# Editing a nanobody against a rhodanese domain

The target is a rhodanese domain-containing protein from Bdellovibrionota: MEIVPSKVAGWIEQNKEFNFLDVRRDDEREKSTLGGFHIPLHELEARYQELPRDKKPLIIYCHHGVRSLYATQFLKYHGYDALSLAGGIDLWSQEIDPSIPRY

The starting binder is a nanobody (VHH): EVQLVESGGGLVQPGGSLRLSCAASGSISGFDIMAWYRQAPGKGRELVAGIFKLGSAFYADSVKGRFTISRDNAKNTLYLQMNSLRPEDTAVYYCAFININESRDSLTPYWGQGTLVTVSS

Predicted structure:
């Protein structure tokens, strides 16, 4: 139920369609981002139906990959093709794109 | 600070049932996520079931349809009803309470000490 940053980066290089979901707080989103949809984890229960039902993989991320695991289980239970980004945006910044600010 | 104590573990035959309890030393109504984890010998700790603040429950595929998570806010207790138990359900079961917005670093769950469930004939 996790996916490593290098595999997601490969999807981007191959123009594979997928969605990102950021489950971090609003203040964290302002510091750095991988883009995609944004629903803080504490709002996800009330707001998940805003997410598209387009059958694309949904790659859920947070800062270090812990919060996104809870979101992934919740969204899988509700029928989404959900995977958690291992190590979160922090690992992505280190391994894939150093231009993404770390905090 | 909250203290969590699990109980209700024991030895049960395959196909049997157990109900686990996790008693909290304080109010549980403020936590964003309350969950059960388990750790089988030689394996990592895995999520079994969780319940969000508004009452939505979610389950690992391996237990879906057999286990039910619930809570009683008046008694500050989280429950896991485990039915149709299998030998692969044998593990130490832990409760975990998470308050996402209590502090900037509140990503660390409050953990109980665990209760052993053994499913064996």
């Amino acid at each position: 139920m996790e996916i490593v940053p290098s595999k997601v980066a490969g999807w981007i290089e191959q123009n594979k369609e997928f969605n990102f979901l950021d489950v971090r707080r609003d203040d964290e989103r302002e510091k750095s981002t991988l883009g995609g949809f944004h629903i803080p984890l504490h709002e996800l229960e009330a707001r998940y139906q805003e997410l598209p039902r387009d059958k694309k993989p949904l790659i859920i991320y947070c800062h270090h990959g812990v919060r996104s695991l809870y979101a992934t289980q919740f969204l899988k239970y509700h029928g989404y093709d959900a995977l958690s980004l291992a190590g979160g945006i922090d690992l992505w910044s280190q391994e894939i794109d150093p231009s993404i600010p770390r905090y | 600070e909250v203290q969590l104590v699990e109980s209700g573990g024991g030895l049960v035959q395959p196909g049997g049932s157990l109900r686990l309890s996790c008693a909290a030393s304080g109010s549980i109504s403020g936590f964003d996520i309350m969950a059960w984890y388990r750790q089988a010998p030689g394996k990592g700790r895995e999520l079994v079931a969780g319940i969000f603040k508004l009452g939505s429950a979610f389950y690992a595929d391996s237990v879906k349809g057999r286990f039910t998570i619930s809570r009683d806010n008046a008694k500050n207790t989280l429950y896991l009803q485990m039915n149709s138990l299998r030998p692969e359900d044998t593990a130490v079961y832990y409760c975990a309470f998470i308050n996402i917005n209590e502090s900037r670093d509140s990503l660390t769950p409050y953990w109980g000490q665990g209760t052993l469930v053994t499913v064996s004939s």

The target site is largely helical, with a patch formed by Leu41, Glu45, Tyr70, Gln73, Phe74 and Tyr77. Nearby lie Arg25, Arg67 and the loop from Cys62 to Gly65. All structures and changes in binding described here are predictions, not measurements.

Residues are numbered sequentially along each chain, not by an antibody scheme. Each variant edits the reference, the best binder so far, which is initially the starting nanobody.

## 1. Positions 53 and 58

Q: In the binder's CDR2, Lys53 grazes target Glu45, while Phe58 lies against target Gln73, Phe74 and Tyr77. How do Lys53Arg and Phe58Gln affect binding?

A: The variant probably underperforms the reference and is dropped. It has no reliable pose. Losing an aromatic ring beside the target's rings is a plausible cost, though neither edit is isolated.

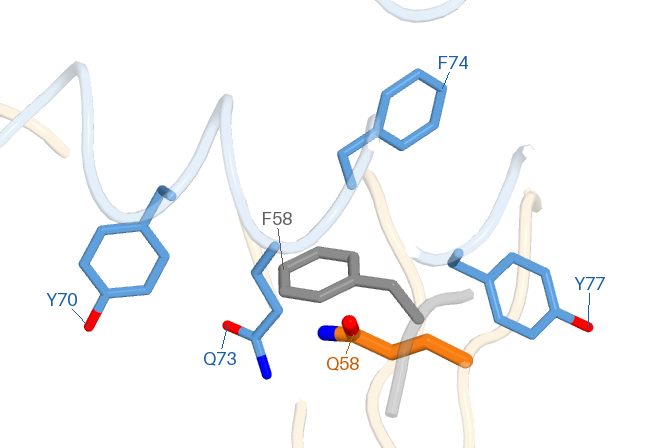
Phe58Gln near target Gln73, Phe74 and Tyr77, with the old side chain gray, the new one orange and target residues blue. The close-ups each come from a single predicted structure, whose polar contacts are dashed; some don't hold up in repeat predictions, and the text doesn't count them.

## 2. Positions 52, 57 and 107

Q: Binder Phe52 contacts target Leu41, Glu45 and Phe74, Ala57 skims target Tyr77, and CDR3's Leu107 rests on target Arg67. Do Phe52Val, Ala57Tyr and Leu107Glu compromise binding?

A: Yes, severely in the prediction, so they are discarded. No dependable pose emerges. Valine may be too small to fill the ring's place, outweighing any attraction between the new glutamate and target Arg67.

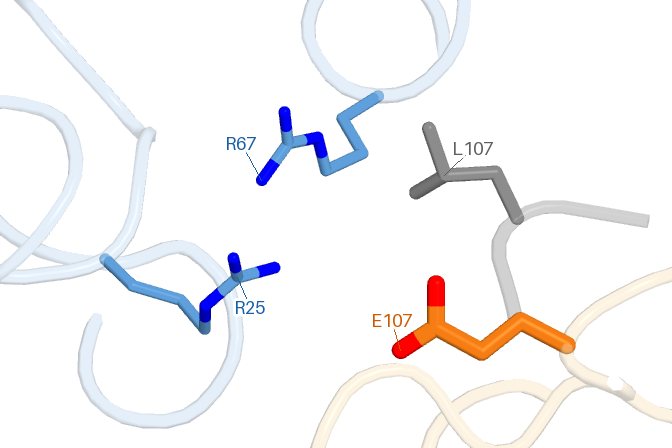
Leu107Glu near target Arg25 and Arg67, with the variant overlaid on the earlier pose.

## 3. Positions 54, 56, 57 and 98

Q: Binder Leu54 and Ser56 pack against target Glu45 and hydrogen-bond to it. Ala57 skims target Tyr77, and CDR3's Ile98 meets target Tyr70. What follows from Leu54Phe, Ser56Gly, Ala57Ile and Ile98Pro?

A: Predicted binding is essentially unaltered, and the reference stays. Phe54 and Gly56 keep only backbone bonds to target Glu45, Ile57 makes glancing contact, and Pro98 still meets target Tyr70. The surviving backbone bonds may explain the tolerance.

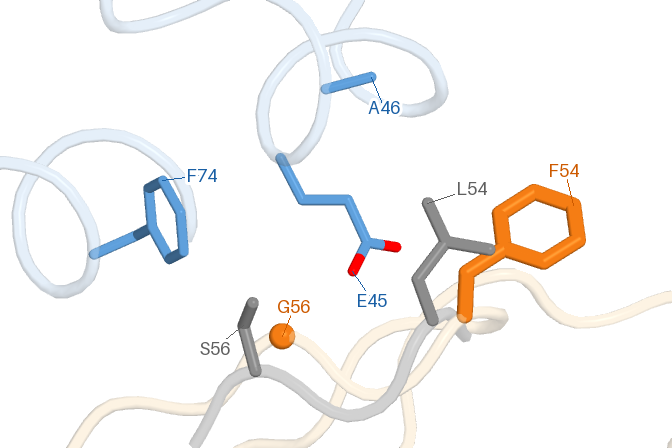
Ser56Gly and Leu54Phe near target Glu45, Ala46 and Phe74.

## 4. Positions 34, 52, 56 and 109

Q: Binder Met34, in CDR1, has no steady target contact, and Pro109 brushes target Tyr70. Phe52 and Ser56 both contact target Glu45. Do Met34Gln, Phe52Trp, Ser56Thr and Pro109Asp make a weaker binder?

A: Yes, it is predicted to be far weaker and is dropped. Without a credible pose, contacts offer no explanation. Position 34 usually faces a nanobody's core, where polar glutamine might disturb the fold.

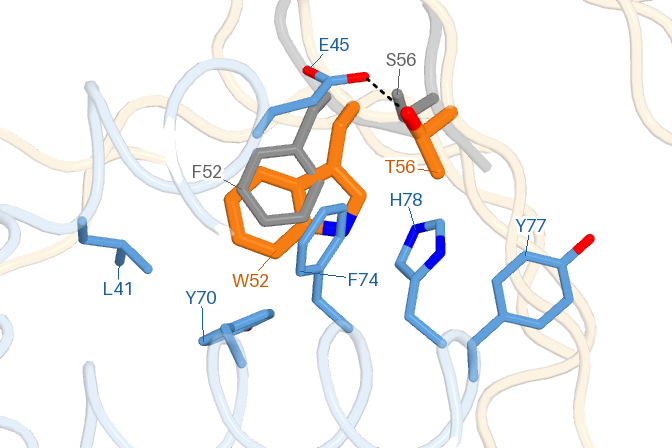
Ser56Thr and Phe52Trp near target Leu41, Glu45, Tyr70 and Phe74.

## 5. Positions 54, 55, 58 and 100

Q: The backbones of binder Leu54 and Gly55 bond to target Glu45. Phe58 meets target Phe74 and Tyr77, and Ile100 meets target Leu41 and His42. How do Leu54Asn, Gly55Tyr, Phe58Thr and Ile100Tyr compare?

A: The variant probably falls far below the reference, which stays. Its placement is uncertain. Replacing glycine may strain the CDR2 turn, and threonine removes a ring, but the blame cannot be divided.

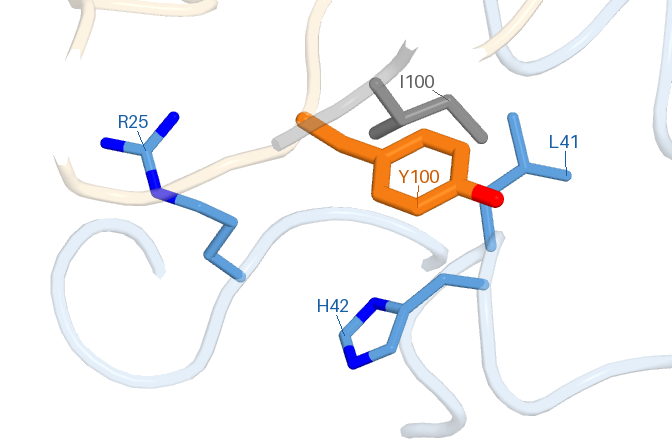
Ile100Tyr near target Arg25, Leu41 and His42.

## 6. Positions 54, 56, 59 and 101

Q: Binder Leu54 and Ser56 hold target Glu45, Tyr59 leans on target Tyr77, and Asn101 grazes target His42. Do Leu54Gln, Ser56Met, Tyr59Phe and Asn101His compromise binding?

A: Yes, the predicted loss is large, and none is kept. The model finds no convincing pose. Methionine might crowd the loop around target Glu45, though the other edits could also contribute.

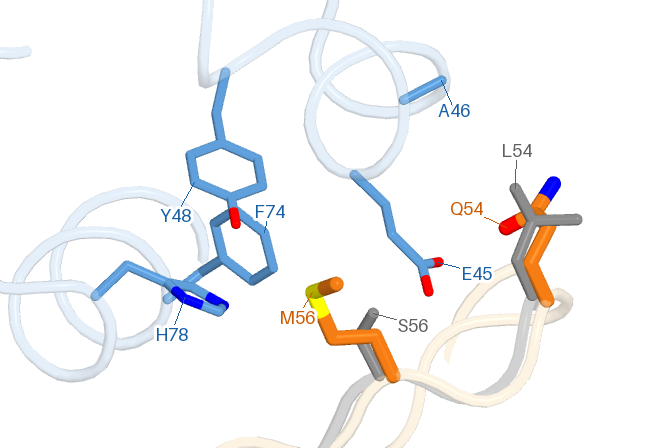
Ser56Met and Leu54Gln near target Glu45, Ala46 and Phe74.

## 7. Positions 53 and 58

Q: Binder Lys53 grazes target Glu45, and Phe58 covers target Gln73, Phe74 and Tyr77. What is the consequence of Lys53Arg with Phe58Tyr?

A: Computed binding is about the same, so the reference stays. Arg53 gains a backbone bond to target Glu45. Tyr58 keeps target Gln73 and Tyr77 but leaves Phe74, and binder Tyr37 loses its hydrogen bond to target Tyr70. Since variant 1 also carries Arg53, the comparison favors tyrosine over glutamine at 58.

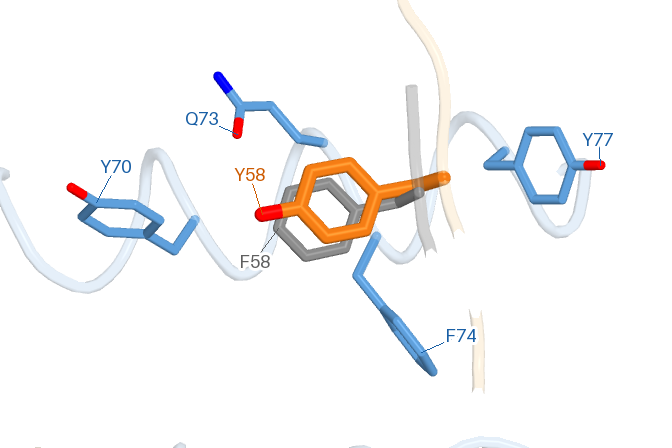
Phe58Tyr near target Gln73, Phe74 and Tyr77.

## 8. Positions 52, 54 and 107

Q: Binder Phe52 touches target Leu41, Glu45 and Phe74, Leu54 holds target Glu45, and Leu107 rests on target Arg67. Do Phe52Trp, Leu54Arg and Leu107Ala weaken the binder?

A: No, it is predicted to be stronger and becomes the reference. The pose shifts: Trp52 adds target Tyr70 to its contacts, Ala107 moves onto that tyrosine, and Arg54 still holds target Glu45. Binder Glu102 gains a backbone bond to target Arg67, while binder Tyr37 loses its bond to target Tyr70.

The larger ring may fill the hydrophobic patch better, alanine may let CDR3 settle closer, and arginine suits an acidic neighbor. No edit earns the credit alone.

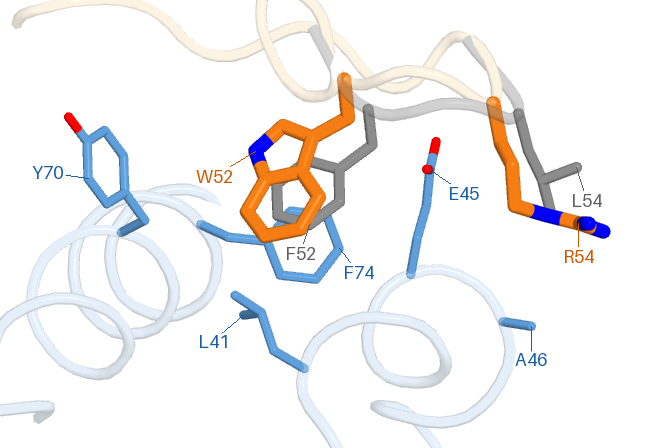
Phe52Trp and Leu54Arg near target Leu41, Glu45, Tyr70 and Phe74.

## 9. Positions 53, 102, 106 and 107

Q: Binder Glu102 bonds through its backbone to target Arg25 and Arg67, and Ala107 touches target Tyr70. Lys53 and Ser106 graze target Glu45 and Val66, respectively. How do Lys53Asn, Glu102Gln, Ser106Ile and Ala107Met fare?

A: The variant probably underperforms the reference by a wide margin and is dropped. No trustworthy pose results. Extra bulk at 106 and 107 might keep CDR3 from settling against the target.

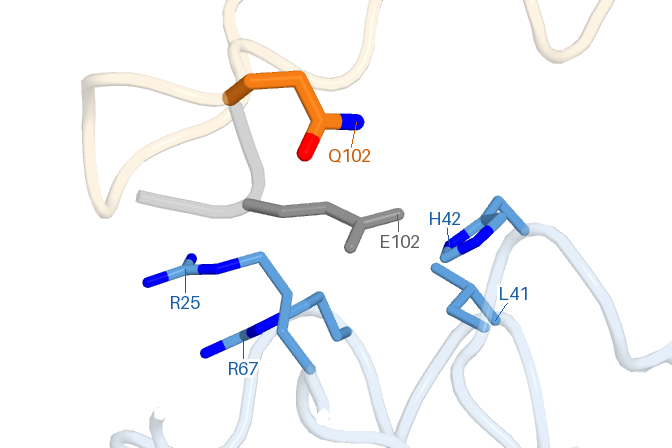
Glu102Gln near target Arg25 and Arg67, with the variant overlaid on the earlier pose.

## 10. Positions 53, 54, 56 and 107

Q: Binder Lys53 grazes target Glu45, Arg54 and Ser56 bond to it, and Ala107 touches target Tyr70. Do Lys53Arg, Arg54Leu, Ser56Thr and Ala107Leu compromise binding?

A: Yes, predicted binding falls, and the reference stays. Positions 53, 54 and 56 all bond to target Glu45, and Thr56 reaches target Phe74 and Tyr77. Leu107 spreads onto target Val66 and Arg67, but binder Glu102 loses its backbone bonds to the target arginines. Leucine may displace CDR3, costing more than the added packing returns.

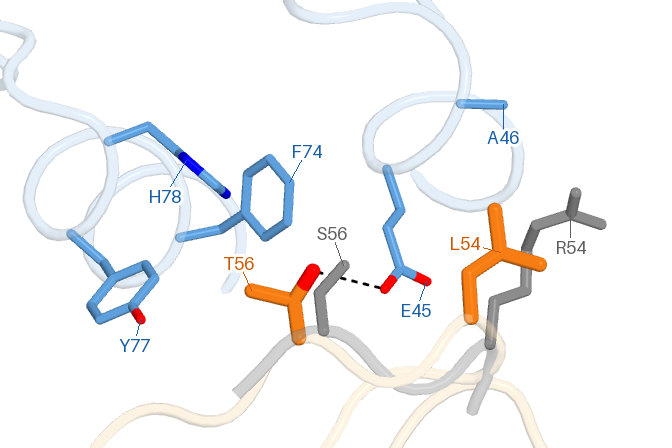
Ser56Thr and Arg54Leu near target Glu45, Phe74 and Tyr77.

## 11. Positions 57 and 102

Q: Binder Ala57 skims target Tyr77, while Glu102 bonds to target Arg25 and Arg67 and packs on the latter. What follows from Ala57Phe and Glu102Ala?

A: Predicted binding is reduced, so neither is kept. Phe57 lies against target Tyr77, but Ala102 has no lasting contact, and binder Asp105 loses contacts with target Cys62 and His63. A larger side chain at 102 may help hold the CDR3 backbone in place.

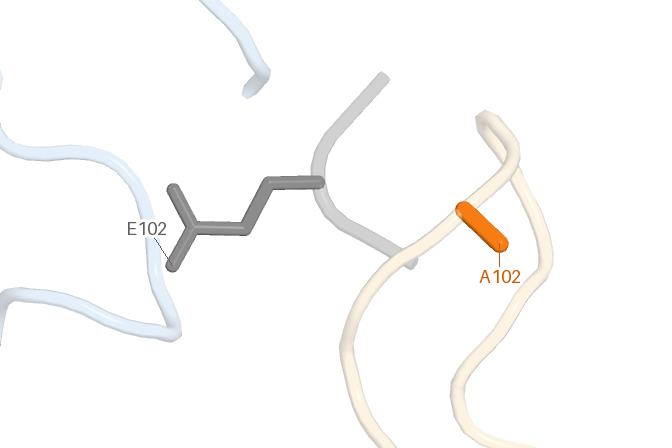
Glu102Ala, with the old binder overlaid on the new pose and no target residue close enough to draw.

## 12. Positions 54, 55 and 56

Q: Binder Arg54, Gly55 and Ser56 all bond to target Glu45 through their backbones, and the serine's hydroxyl joins in. Do Arg54Ala, Gly55Asn and Ser56Tyr make a weaker binder?

A: Yes, it is modelled as weaker and set aside. Ala54 and Tyr56 still touch target Glu45, and Tyr56 reaches target Phe74, but Asn55 loses contact and this stretch's hydrogen bonds vanish. Packing alone seems a poor substitute around a charged carboxylate.

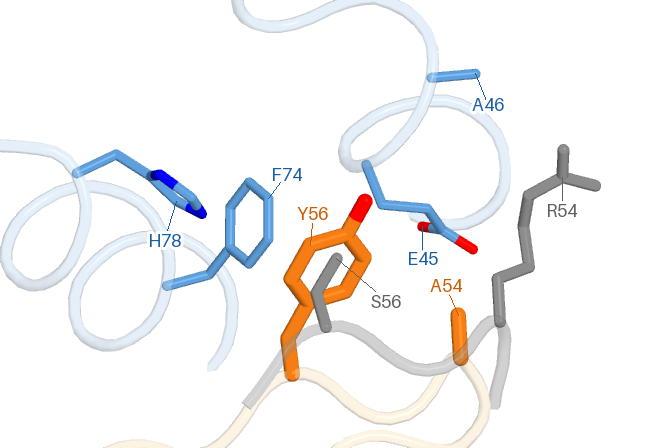
Ser56Tyr and Arg54Ala near target Glu45, Ala46 and Phe74.

## 13. Positions 56 and 58

Q: Binder Ser56 bonds to target Glu45, and Phe58 now touches target Gln73 and Tyr77. How do Ser56Thr and Phe58Tyr affect binding?

A: The variant probably outperforms the reference and replaces it. Thr56 keeps the bonds to target Glu45 and adds packing on Phe74. Tyr58 hydrogen-bonds to target Gln73 and extends to Phe74 and His78. An added methyl and hydroxyl appear to refine the fit. Both edits appeared earlier without a gain, so context seems to matter.

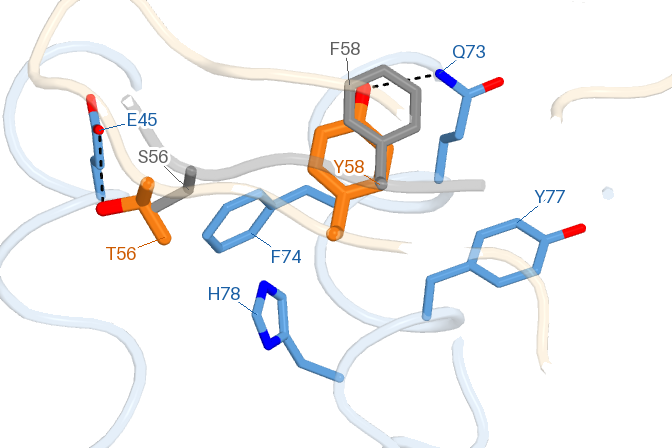
Ser56Thr and Phe58Tyr near target Glu45, Gln73, Phe74, Tyr77 and His78.

## 14. Positions 33 and 58

Q: Binder Ile33, in CDR1, touches target Tyr70, and Tyr58 spans target Gln73, Phe74, Tyr77 and His78. Do Ile33Met and Tyr58Trp compromise binding?

A: Yes, the computed drop is large, and both are discarded. Met33 still touches target Tyr70, but Trp58 retains only Tyr77, losing the bond to Gln73. Tryptophan may be too broad here, although Met33 could share the blame.

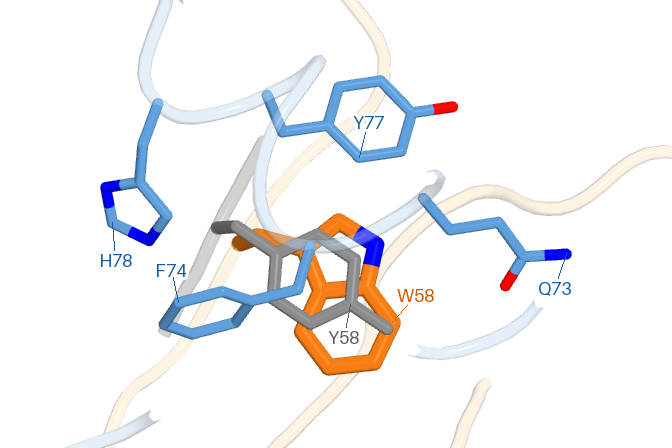
Tyr58Trp near target Gln73, Phe74, Tyr77 and His78.

## 15. Positions 53 and 103

Q: Binder Lys53 and Ser103 only brush target Glu45 and Arg25, respectively. What is the consequence of Lys53Arg and Ser103Arg?

A: Predicted binding is roughly unaltered, and the reference stays. Arg53 remains peripheral, while Arg103 packs against target Arg25, bringing positive charges together. Binder Asp105 stops packing on target His63. Added contact and repulsion may cancel.

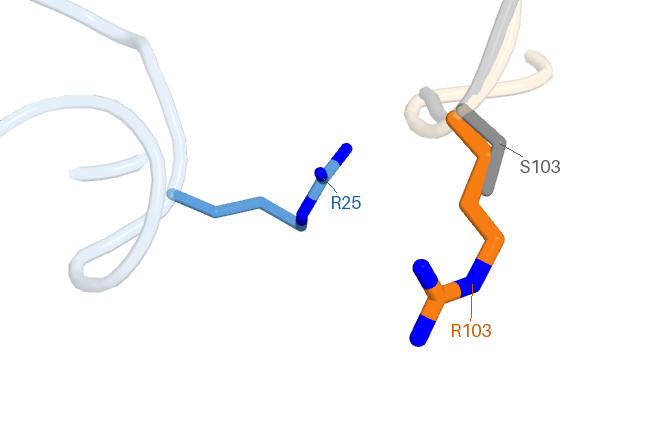
Ser103Arg beside target Arg25.

## 16. Positions 34, 53, 102 and 103

Q: Binder Met34 lacks steady target contact, Lys53 and Ser103 remain peripheral, and Glu102 bonds to target Arg25 and Arg67. Do Met34Leu, Lys53Arg, Glu102Ile and Ser103Arg weaken the binder?

A: No, it is predicted to be stronger and becomes the reference. Ile102 keeps the backbone bonds and packs on both target arginines, so a negative charge appears unnecessary here. Arg53 gains a backbone bond to target Glu45, Arg103 stays near target Arg25, and Leu34 still lacks steady contact. Comparison with variant 15 points to Ile102, Leu34 or both.

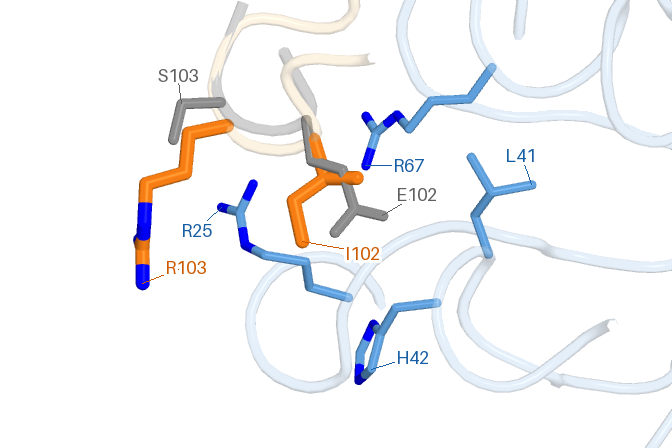
Glu102Ile and Ser103Arg near target Arg25 and Arg67.

## 17. Positions 34, 58 and 107

Q: Binder Leu34 has no steady target contact, Tyr58 spans target Gln73, Phe74, Tyr77 and His78, and Ala107 touches target Tyr70. How do Leu34Thr, Tyr58Phe and Ala107Leu compare?

A: The variant probably falls far short of the reference and is dropped. Its pose is unresolved. Threonine may underfill the nanobody core, or leucine may unsettle CDR3, as suspected in variant 10.

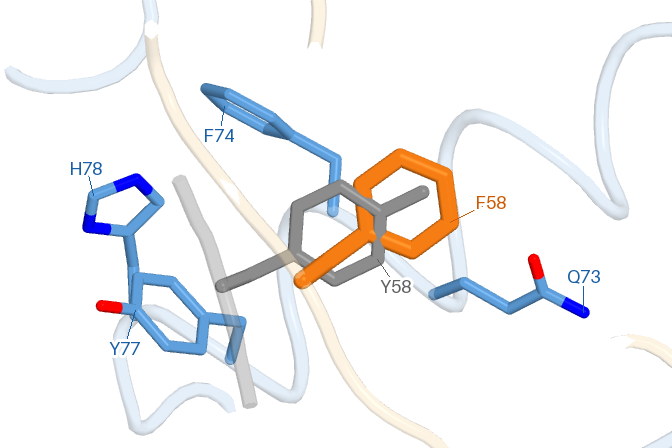
Tyr58Phe near target Gln73, Phe74, Tyr77 and His78.

## 18. Positions 54, 59, 105 and 106

Q: Binder Asp105 bonds to the backbone of target His63, His64, Gly65 and Arg67, and forms a salt bridge with that arginine. Arg54 holds target Glu45, while Tyr59 and Ser106 graze target Tyr77 and Val66, respectively. Do Arg54Tyr, Tyr59Ile, Asp105Tyr and Ser106Leu compromise binding?

A: Yes, predicted binding falls sharply, and the reference stays. No reliable pose is found. Bulky, neutral tyrosine is unlikely to replace a carboxylate cradled by a loop, though that edit is not isolated.

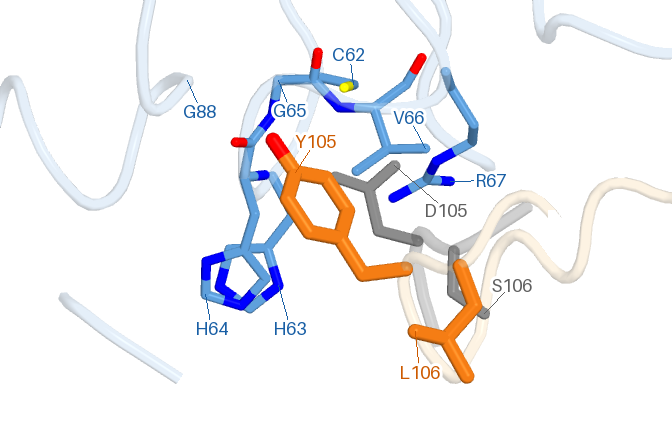
Asp105Tyr and Ser106Leu near target Cys62 through Arg67, with the variant overlaid on the earlier pose.

## What this target wants

The best design is variant 16: EVQLVESGGGLVQPGGSLRLSCAASGSISGFDILAWYRQAPGKGRELVAGIWRRGTAYYADSVKGRFTISRDNAKNTLYLQMNSLRPEDTAVYYCAFININIRRDSATPYWGQGTLVTVSS

It combines Met34Leu, Phe52Trp, Lys53Arg, Leu54Arg, Ser56Thr, Phe58Tyr, Glu102Ile, Ser103Arg and Leu107Ala. It is predicted to bind far better than the starting nanobody, with a confidently modelled interface.

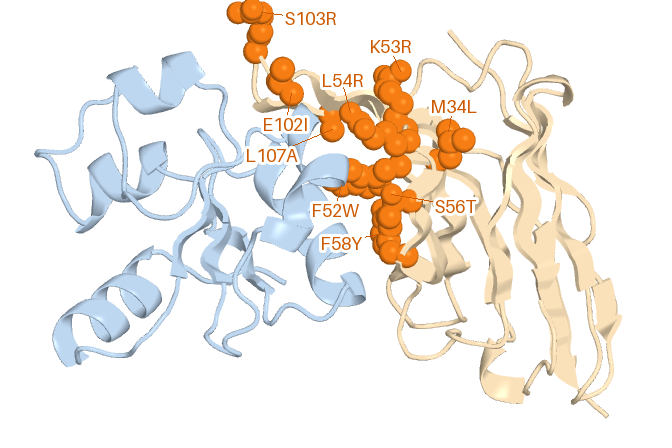
The final complex, with the target pale blue, the binder pale orange and side chains that differ from the start as orange spheres.

The predictions favor a CDR2 backbone, from 53 to 56, that wraps target Glu45, with glycine at 55 and threonine at 56. On either side, tryptophan at 52 covers target Leu41, Leu44, Ala71 and Phe74, and tyrosine at 58 lies along target Gln73, Phe74, Tyr77 and His78.

They also favor aliphatic side chains at binder 33, 98 and 100 against target Tyr70, with a small alanine at 107. Isoleucine at 102 packs against target Arg25 and Arg67, and aspartate at 105 anchors CDR3 in the neighboring target loop.

Changes to avoid, judging from combined edits, include polar residues at binder 34, a small residue at 52 or 102, replacement of Gly55 or Asp105, tryptophan or a nonaromatic residue at 58, and extra bulk at 106 and 107. Added packing tends not to help predicted binding when it costs the hydrogen bonds that hold these loops in place.